User: The target is acetate kinase from Helicobacter pylori, and the binder is a nanobody.

Target sequence: MEILVLNLGSSSIKFKLFDMKENKPLASGLAEKIGEEIGQLKIKSHLHHNDQELKEKLVIKDHASGLLMIRENLTKMGIIKDFNQIDAIGHRVVQGGINSMPQS

Starting nanobody: DVQLVESGGGLVQPGGSLRLSCAASGFTSSIHYMGWFRQAPGKEREFIGAIRVGSDAEYYAVSEKGRFTISRDNSKNTLYLQMNSLRPEDTAVYYCAATRSVGPRGLDVSTFDYWGQGTLVTVSS

Here is the predicted structure of the unmutated complex.
């Protein structure tokens, strides 16, 4: 059972991906400067004994786009096989609301 | 045929900086990642970091956070490794590497198909 926990700020998404069966983190990260000229995505992988961190500078238009980018990179980094493997998504909104997310 | 040639190694004092270069030639359209590894005496070859060709995506081993920076000059087909705050434990042969794809193990030694001959970096007083 894999659970994604999101913390949404006004211009950021923090996340943790957790394996509840093993009670272990699989990944964590941050999309920041959402809505600005250039944003940043950071994802830390806890797989394979050799932790690796992705850092990418890119335009992150809104929170929905940021979540899609997190989802795609978790798949590309081999952390999940596809996004449907996440059994639950928890949300915590610190300030502002959750913008609309793409339907899938 | 893909060829990778490292340069810029040498002797540097602790706390110093060094920039390594990797000249790449013979690239096919299928090369998607370039990166740096190192092998210290008596140790296994370890991942330092990589870039995804054609994007601003940078990958780093967490243990190297903040000291090393990877960059690429697309016009010269050259990969760089900027190393700052060097310590004696950074003494190693540094390798440039390239691959077509990322396997299920992520970016590690087994994923990379093409390797340079290496350049020696010695950090000592």
């Amino acid at each position: 059972m894999e659970i994604l926990v999101l913390n949404l700020g006004s211009s950021s998404i923090k996340f943790k991906l957790f394996d509840m069966k093993e009670n272990k983190p699989l990944a964590s990260g941050l999309a920041e400067k959402i809505g600005e000229e250039i944003g940043q995505l950071k994802i830390k992988s806890h797989l394979h004994h050799n932790d690796q961190e992705l850092k990418e500078k890119l335009v992150i238009k809104d929170h929905a786009s940021g979540l899609l980018m997190i989802r795609e990179n978790l798949t590309k980094m081999g952390i999940i096989k596809d996004f449907n493997q996440i059994d639950a998504i928890g949300h915590r909104v610190v300030q502002g609301g959750i913008n609309s997310m793409p339907q899938s | 045929d893909v060829q990778l040639v490292e340069s810029g190694g040498g002797l540097v004092q602790p706390g110093g900086s060094l920039r390594l270069s990797c000249a790449a030639s013979g690239f096919t359209s299928s090369i998607h990642y370039m990166g740096w590894f190192r092998q210290a005496p008596g140790k296994e070859r370890e991942f330092i970091g990589a870039i995804r060709v054609g994007s601003d995506a940078e990958y780093y081993a967490v243990s190297e956070k903040g000291r090393f920076t990877i960059s690429r000059d697309n016009s010269k087909n050259t990969l760089y490794l900027q190393m700052n705050s060097l310590r004696p434990e950074d003494t190693a042969v540094y390798y440039c590497a390239a691959t077509r794809s990322v396997g299920p193990r992520g970016l590690d030694v087994s994923t990379f198909d093409y390797w340079g001959q290496g350049t020696l970096v010695t950090v000592s007083s």

Where do they meet?

Advisor: The site spans a target strand around Gln52 to Glu56 and a helix carrying Lys76 and Met77. Nanobody Glu58, Tyr60 and Val62, numbered sequentially along the chain, pair backbone to backbone with target Lys55, Glu53 and Asp51. All structures and outcomes here are computed predictions, not measurements.

User: What does Gly103Tyr do in the nanobody?

Advisor: Gly103, in CDR3, has no lasting target contact. With tyrosine, predicted affinity is much higher, and this variant becomes the running best. The ring rests against target Lys76, probably covering the hydrocarbon part of that side chain.

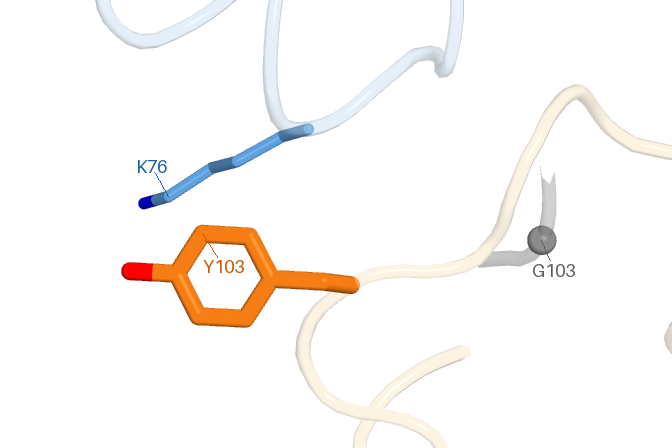
Gly103Tyr beside target Lys76, with the old residue gray, the new one orange and target residues blue. Only one of the repeated predictions is pictured each time, with dashes for its possible hydrogen bonds; the text follows the consensus of the predictions, so the two can differ.

User: And Arg100Lys + Val102Asp?

Advisor: Neither CDR3 residue steadily touches the target. Predicted binding is stronger, so both changes are kept. Lys100 makes no steady contact, while Asp102 grazes target Lys76. Charge attraction may help, but the two contributions cannot be separated.

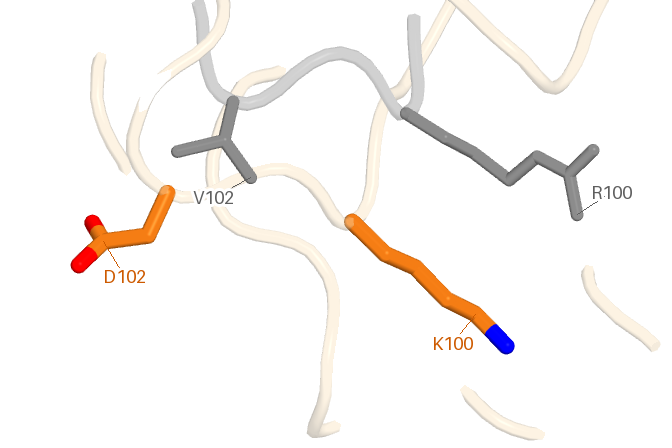
Arg100Lys + Val102Asp, with no target residue near enough to show.

User: What about Tyr33Thr + Ala57Leu?

Advisor: Tyr33 in CDR1 brushes target Lys76, and Ala57 in CDR2 sits against target Glu56. The pair is predicted to be strongly deleterious and is dropped. No reliable complex emerges, so crowding by leucine or lost support from tyrosine are only guesses.

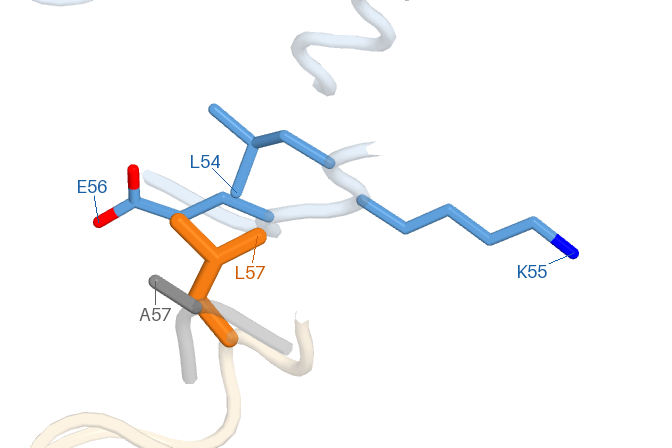
Ala57Leu overlaid on the earlier pose, near target Leu54, Lys55 and Glu56.

User: How does Gly106Tyr fare?

Advisor: In the running best, CDR3 Gly106 shares a backbone hydrogen bond with target Lys76. Predicted affinity is lower, so glycine stays. Tyrosine instead meets target His48 and Gln52 and bonds to the Asn50 backbone, while contacts with target Thr75 and Met77 disappear. The bulk seems to draw the binder off the helix.

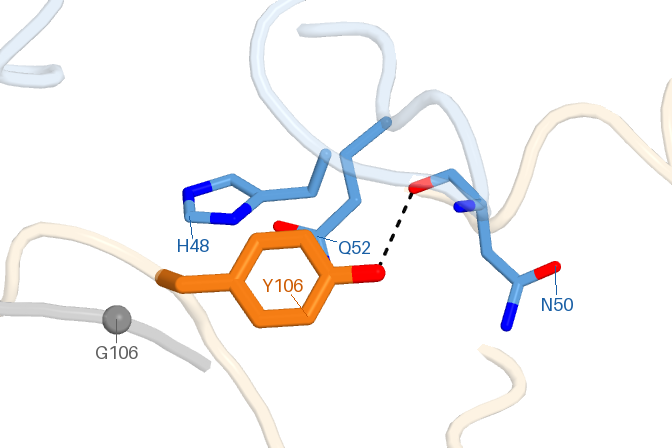
Gly106Tyr with target His48, Asn50 and Gln52.

User: What happens with Pro104Arg + Arg105Lys?

Advisor: In CDR3, Pro104 lightly touches target Lys76, and Arg105 hydrogen-bonds to the backbone of target Lys81. Predicted binding is much weaker, and neither change is kept. Arg104 makes a backbone bond with target Gly78, Lys105 skims target Met77 and Gly78, and binder Tyr103 loses its helix contacts. The loop probably rearranges.

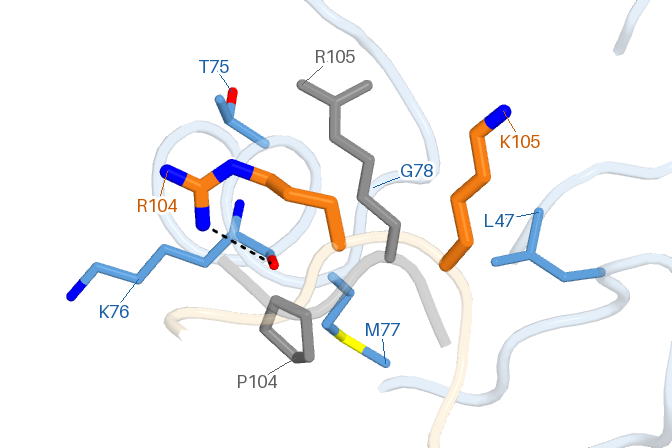
Pro104Arg + Arg105Lys near target Lys76, Met77 and Gly78.

User: And Ala57Ser + Tyr59Phe?

Advisor: Ala57 touches target Glu56, while Tyr59, also in CDR2, lies on target Leu54 and Met77. This variant is far inferior by the score and is set aside. Ser57 hydrogen-bonds to Glu56 and Phe59 keeps the packing, but CDR3 loses contacts with target Thr75, Lys76 and Lys81. Either change might shift how the binder sits.

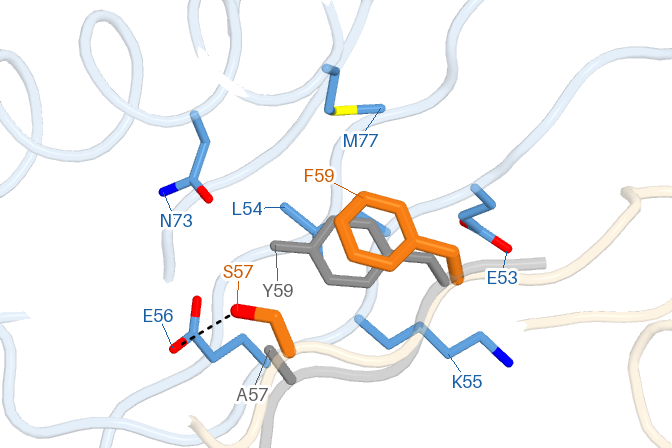
Ala57Ser + Tyr59Phe with target Leu54, Glu56 and Met77.

User: What does Tyr103Glu do?

Advisor: Tyr103 now lies against target Thr75 and Lys76. The change is expected to reduce affinity, so tyrosine remains. Glutamate keeps only the Lys76 contact, suggesting that a broad ring serves better here than an opposite charge.

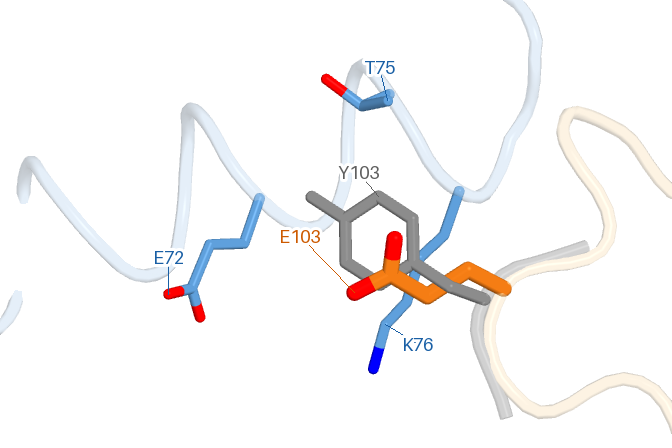
Tyr103Glu beside target Glu72, Thr75 and Lys76.

User: How about Tyr59His?

Advisor: Tyr59 covers target Leu54 and Met77. With histidine, predicted affinity is much lower, and the running best stands. Both contacts persist, but binder Tyr103 loses target Thr75, and binder Arg105 loses target Lys81. A smaller, more polar ring may suit this hydrophobic patch poorly.

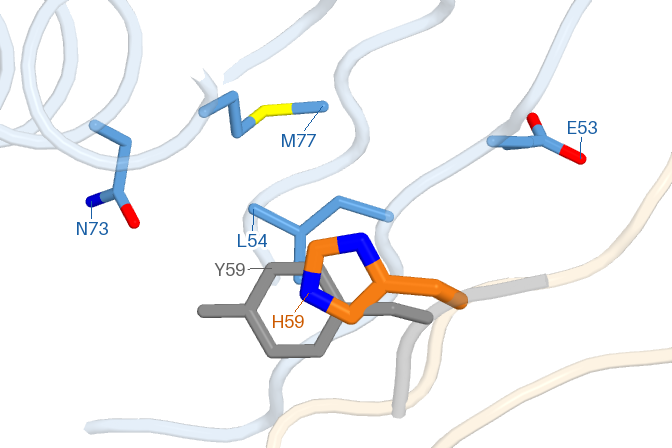
Tyr59His with target Leu54, Asn73 and Met77.

User: And Thr99Leu?

Advisor: Thr99, in CDR3, makes no steady target contact. The change is predicted to be beneficial and joins the running best. Leu99 also stays off the target, but binder Asp102 gains a backbone hydrogen bond to target Lys76, and binder Pro104 and Arg105 settle against target Lys76 and Thr75, respectively. Leucine may shape the loop from within.

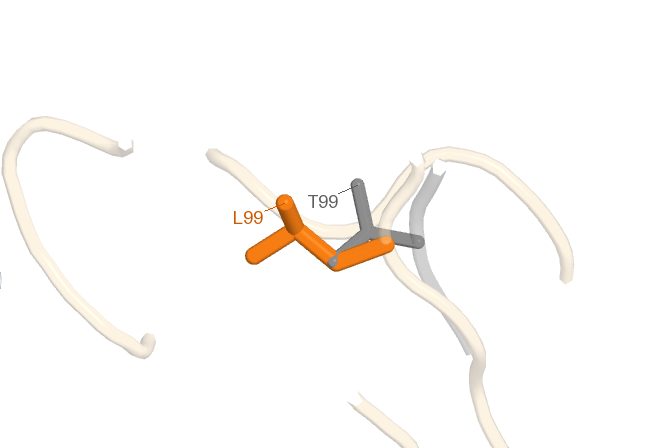
Thr99Leu, with no target residue close enough to draw.

User: What about Ala57Lys + Arg105Glu?

Advisor: Ala57 contacts target Glu56, and Arg105 contacts target Thr75. Predicted binding is far weaker, so both changes are discarded. The binder cannot be placed with confidence, leaving no contacts to explain the result.

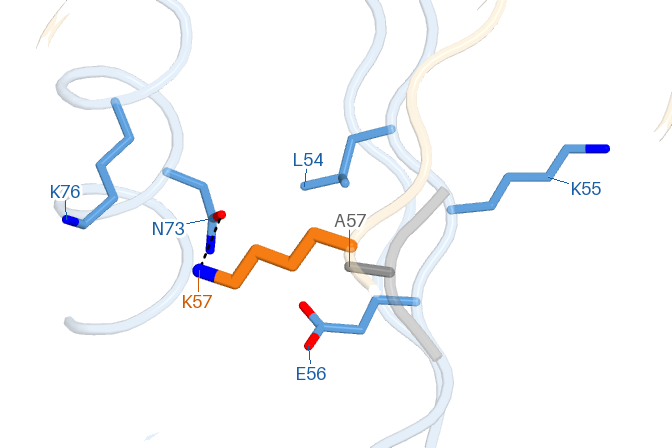
Ala57Lys near target Leu54, Glu56 and Lys76.

User: What comes of Thr28Ile + Asp56Asn?

Advisor: Thr28 in CDR1 has no stable contact, and Asp56 in CDR2 just reaches target Lys55, Glu56 and Lys57. The pair is predicted to be neutral and is not carried forward. Ile28 stays off the target, while Asn56 hydrogen-bonds to the Lys57 backbone, perhaps merely replacing a bond to water.

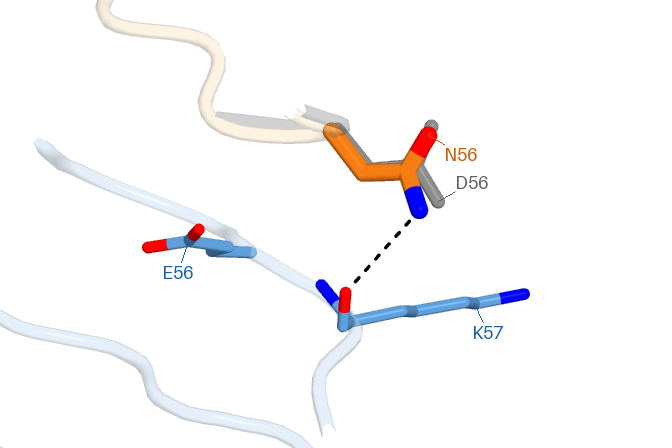
Asp56Asn beside target Glu56 and Lys57.

User: And Pro104Ile + Ser110Glu?

Advisor: Pro104 rests on target Lys76, while Ser110, also in CDR3, has no steady contact. Predicted affinity is much lower, and the running best is unchanged. The modelled complex is too uncertain to interpret, though losing proline's rigidity is one possible cause.

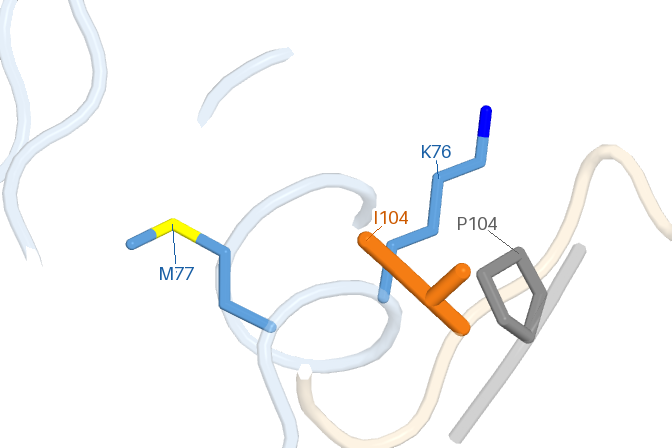
Pro104Ile overlaid on the earlier pose, by target Lys76 and Met77.

User: How does Tyr59Leu + Tyr103Trp compare?

Advisor: Tyr59 meets target Leu54 and Met77, and Tyr103 meets target Thr75 and Lys76. By the score this variant is far inferior, so both tyrosines stay. The replacements keep those partners, but binder Asp102 loses its backbone bond to Lys76. The fit may be poorer at either position.

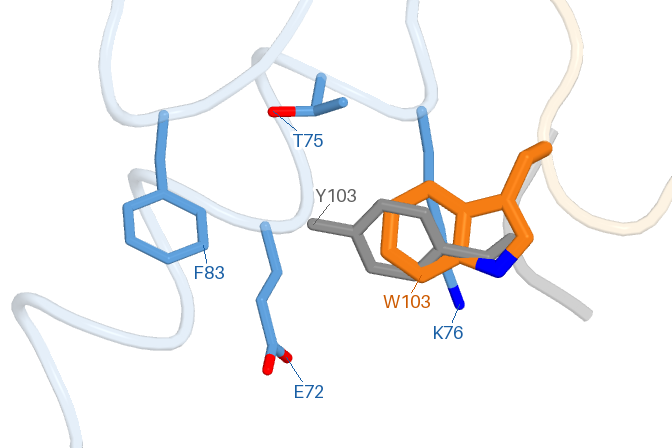
Tyr103Trp with target Glu72, Thr75, Lys76 and Phe83.

User: What about Pro104Val alone?

Advisor: Pro104 sits against target Lys76. Valine is expected to reduce affinity sharply and is not adopted. Its backbone bonds to target Lys76 and Gly78, and binder Asp102 trades its backbone bond for a salt bridge with Lys76. Binder Arg105 and Gly106 lose their helix contacts, so proline probably holds the loop in a favorable shape.

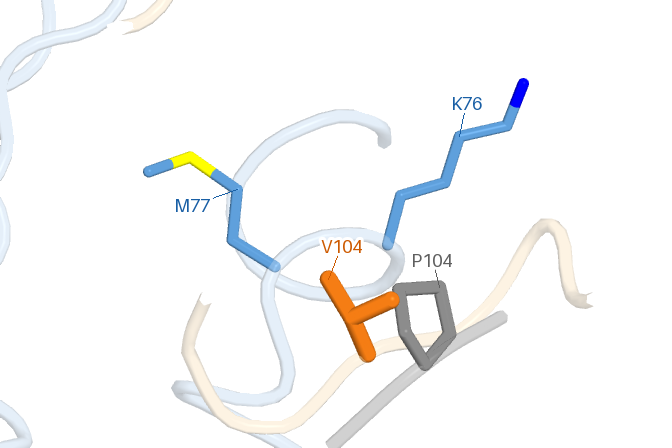
Pro104Val beside target Lys76 and Met77.

User: And Tyr59Phe alone?

Advisor: Tyr59 lies on target Leu54 and Met77. Predicted affinity is about the same, and tyrosine is retained. Phenylalanine keeps both contacts, and binder Arg52 gains a hydrogen bond to target Asn73. The hydroxyl looks dispensable, which casts suspicion on Ala57Ser in the earlier pair, although that variant also lacks Leu99.

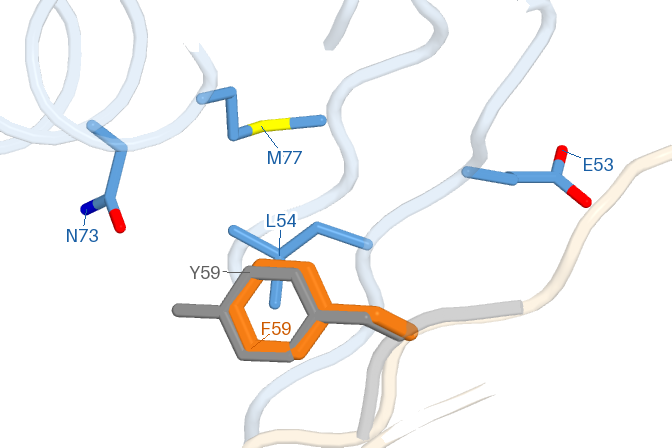
Tyr59Phe with target Leu54, Asn73 and Met77.

User: What does Glu58Trp do?

Advisor: Glu58, in CDR2, pairs with the backbone of target Lys55. Predicted binding is essentially unchanged, so glutamate stays. Tryptophan preserves the bond, and binder Asp56 gains packing and a backbone bond with target Lys57. Position 58 probably works mainly through its backbone.

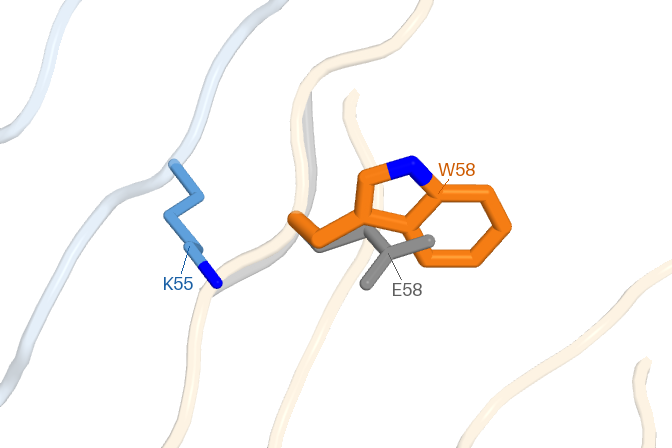
Glu58Trp beside target Lys55.

User: Which design is best overall?

Advisor: It carries Thr99Leu + Arg100Lys + Val102Asp + Gly103Tyr, with much higher predicted affinity than the start and a confidently modelled interface.

Final nanobody: DVQLVESGGGLVQPGGSLRLSCAASGFTSSIHYMGWFRQAPGKEREFIGAIRVGSDAEYYAVSEKGRFTISRDNSKNTLYLQMNSLRPEDTAVYYCAALKSDYPRGLDVSTFDYWGQGTLVTVSS

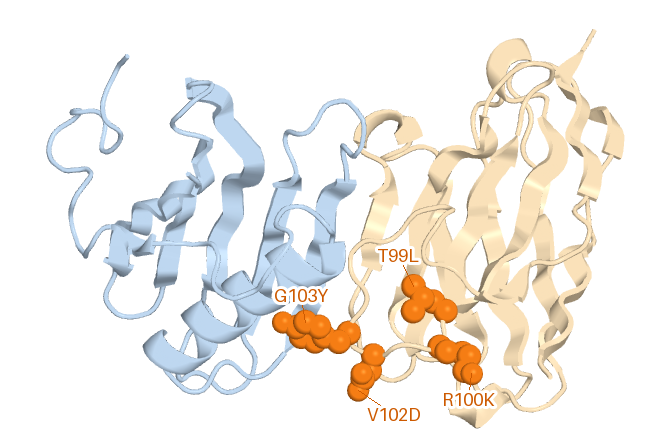
The final complex, with the target pale blue, the binder pale orange and side chains that differ from the start as orange spheres.

User: What does this target want from a binder?

Advisor: The predictions favor holding the strand and helix together. Along the strand, binder positions 58, 60 and 62 supply backbone hydrogen bonds, while framework Phe47 rests on target Gln52 and framework Lys65 forms a salt bridge with target Glu53. Position 59 favors tyrosine or phenylalanine over target Leu54 and Met77.

At the helix, they favor binder Tyr103 against target Thr75 and Lys76, within a loop containing Asp102, Pro104, Arg105 and Gly106, apparently supported by Leu99.

They argue against histidine at 59, glutamate at 103, tyrosine at 106 and replacing Pro104. Small Ala57 is the safer choice, though its replacements appear only alongside other changes. New hydrogen bonds do not ensure higher predicted affinity, especially when CDR3 gives up its existing contacts with the helix.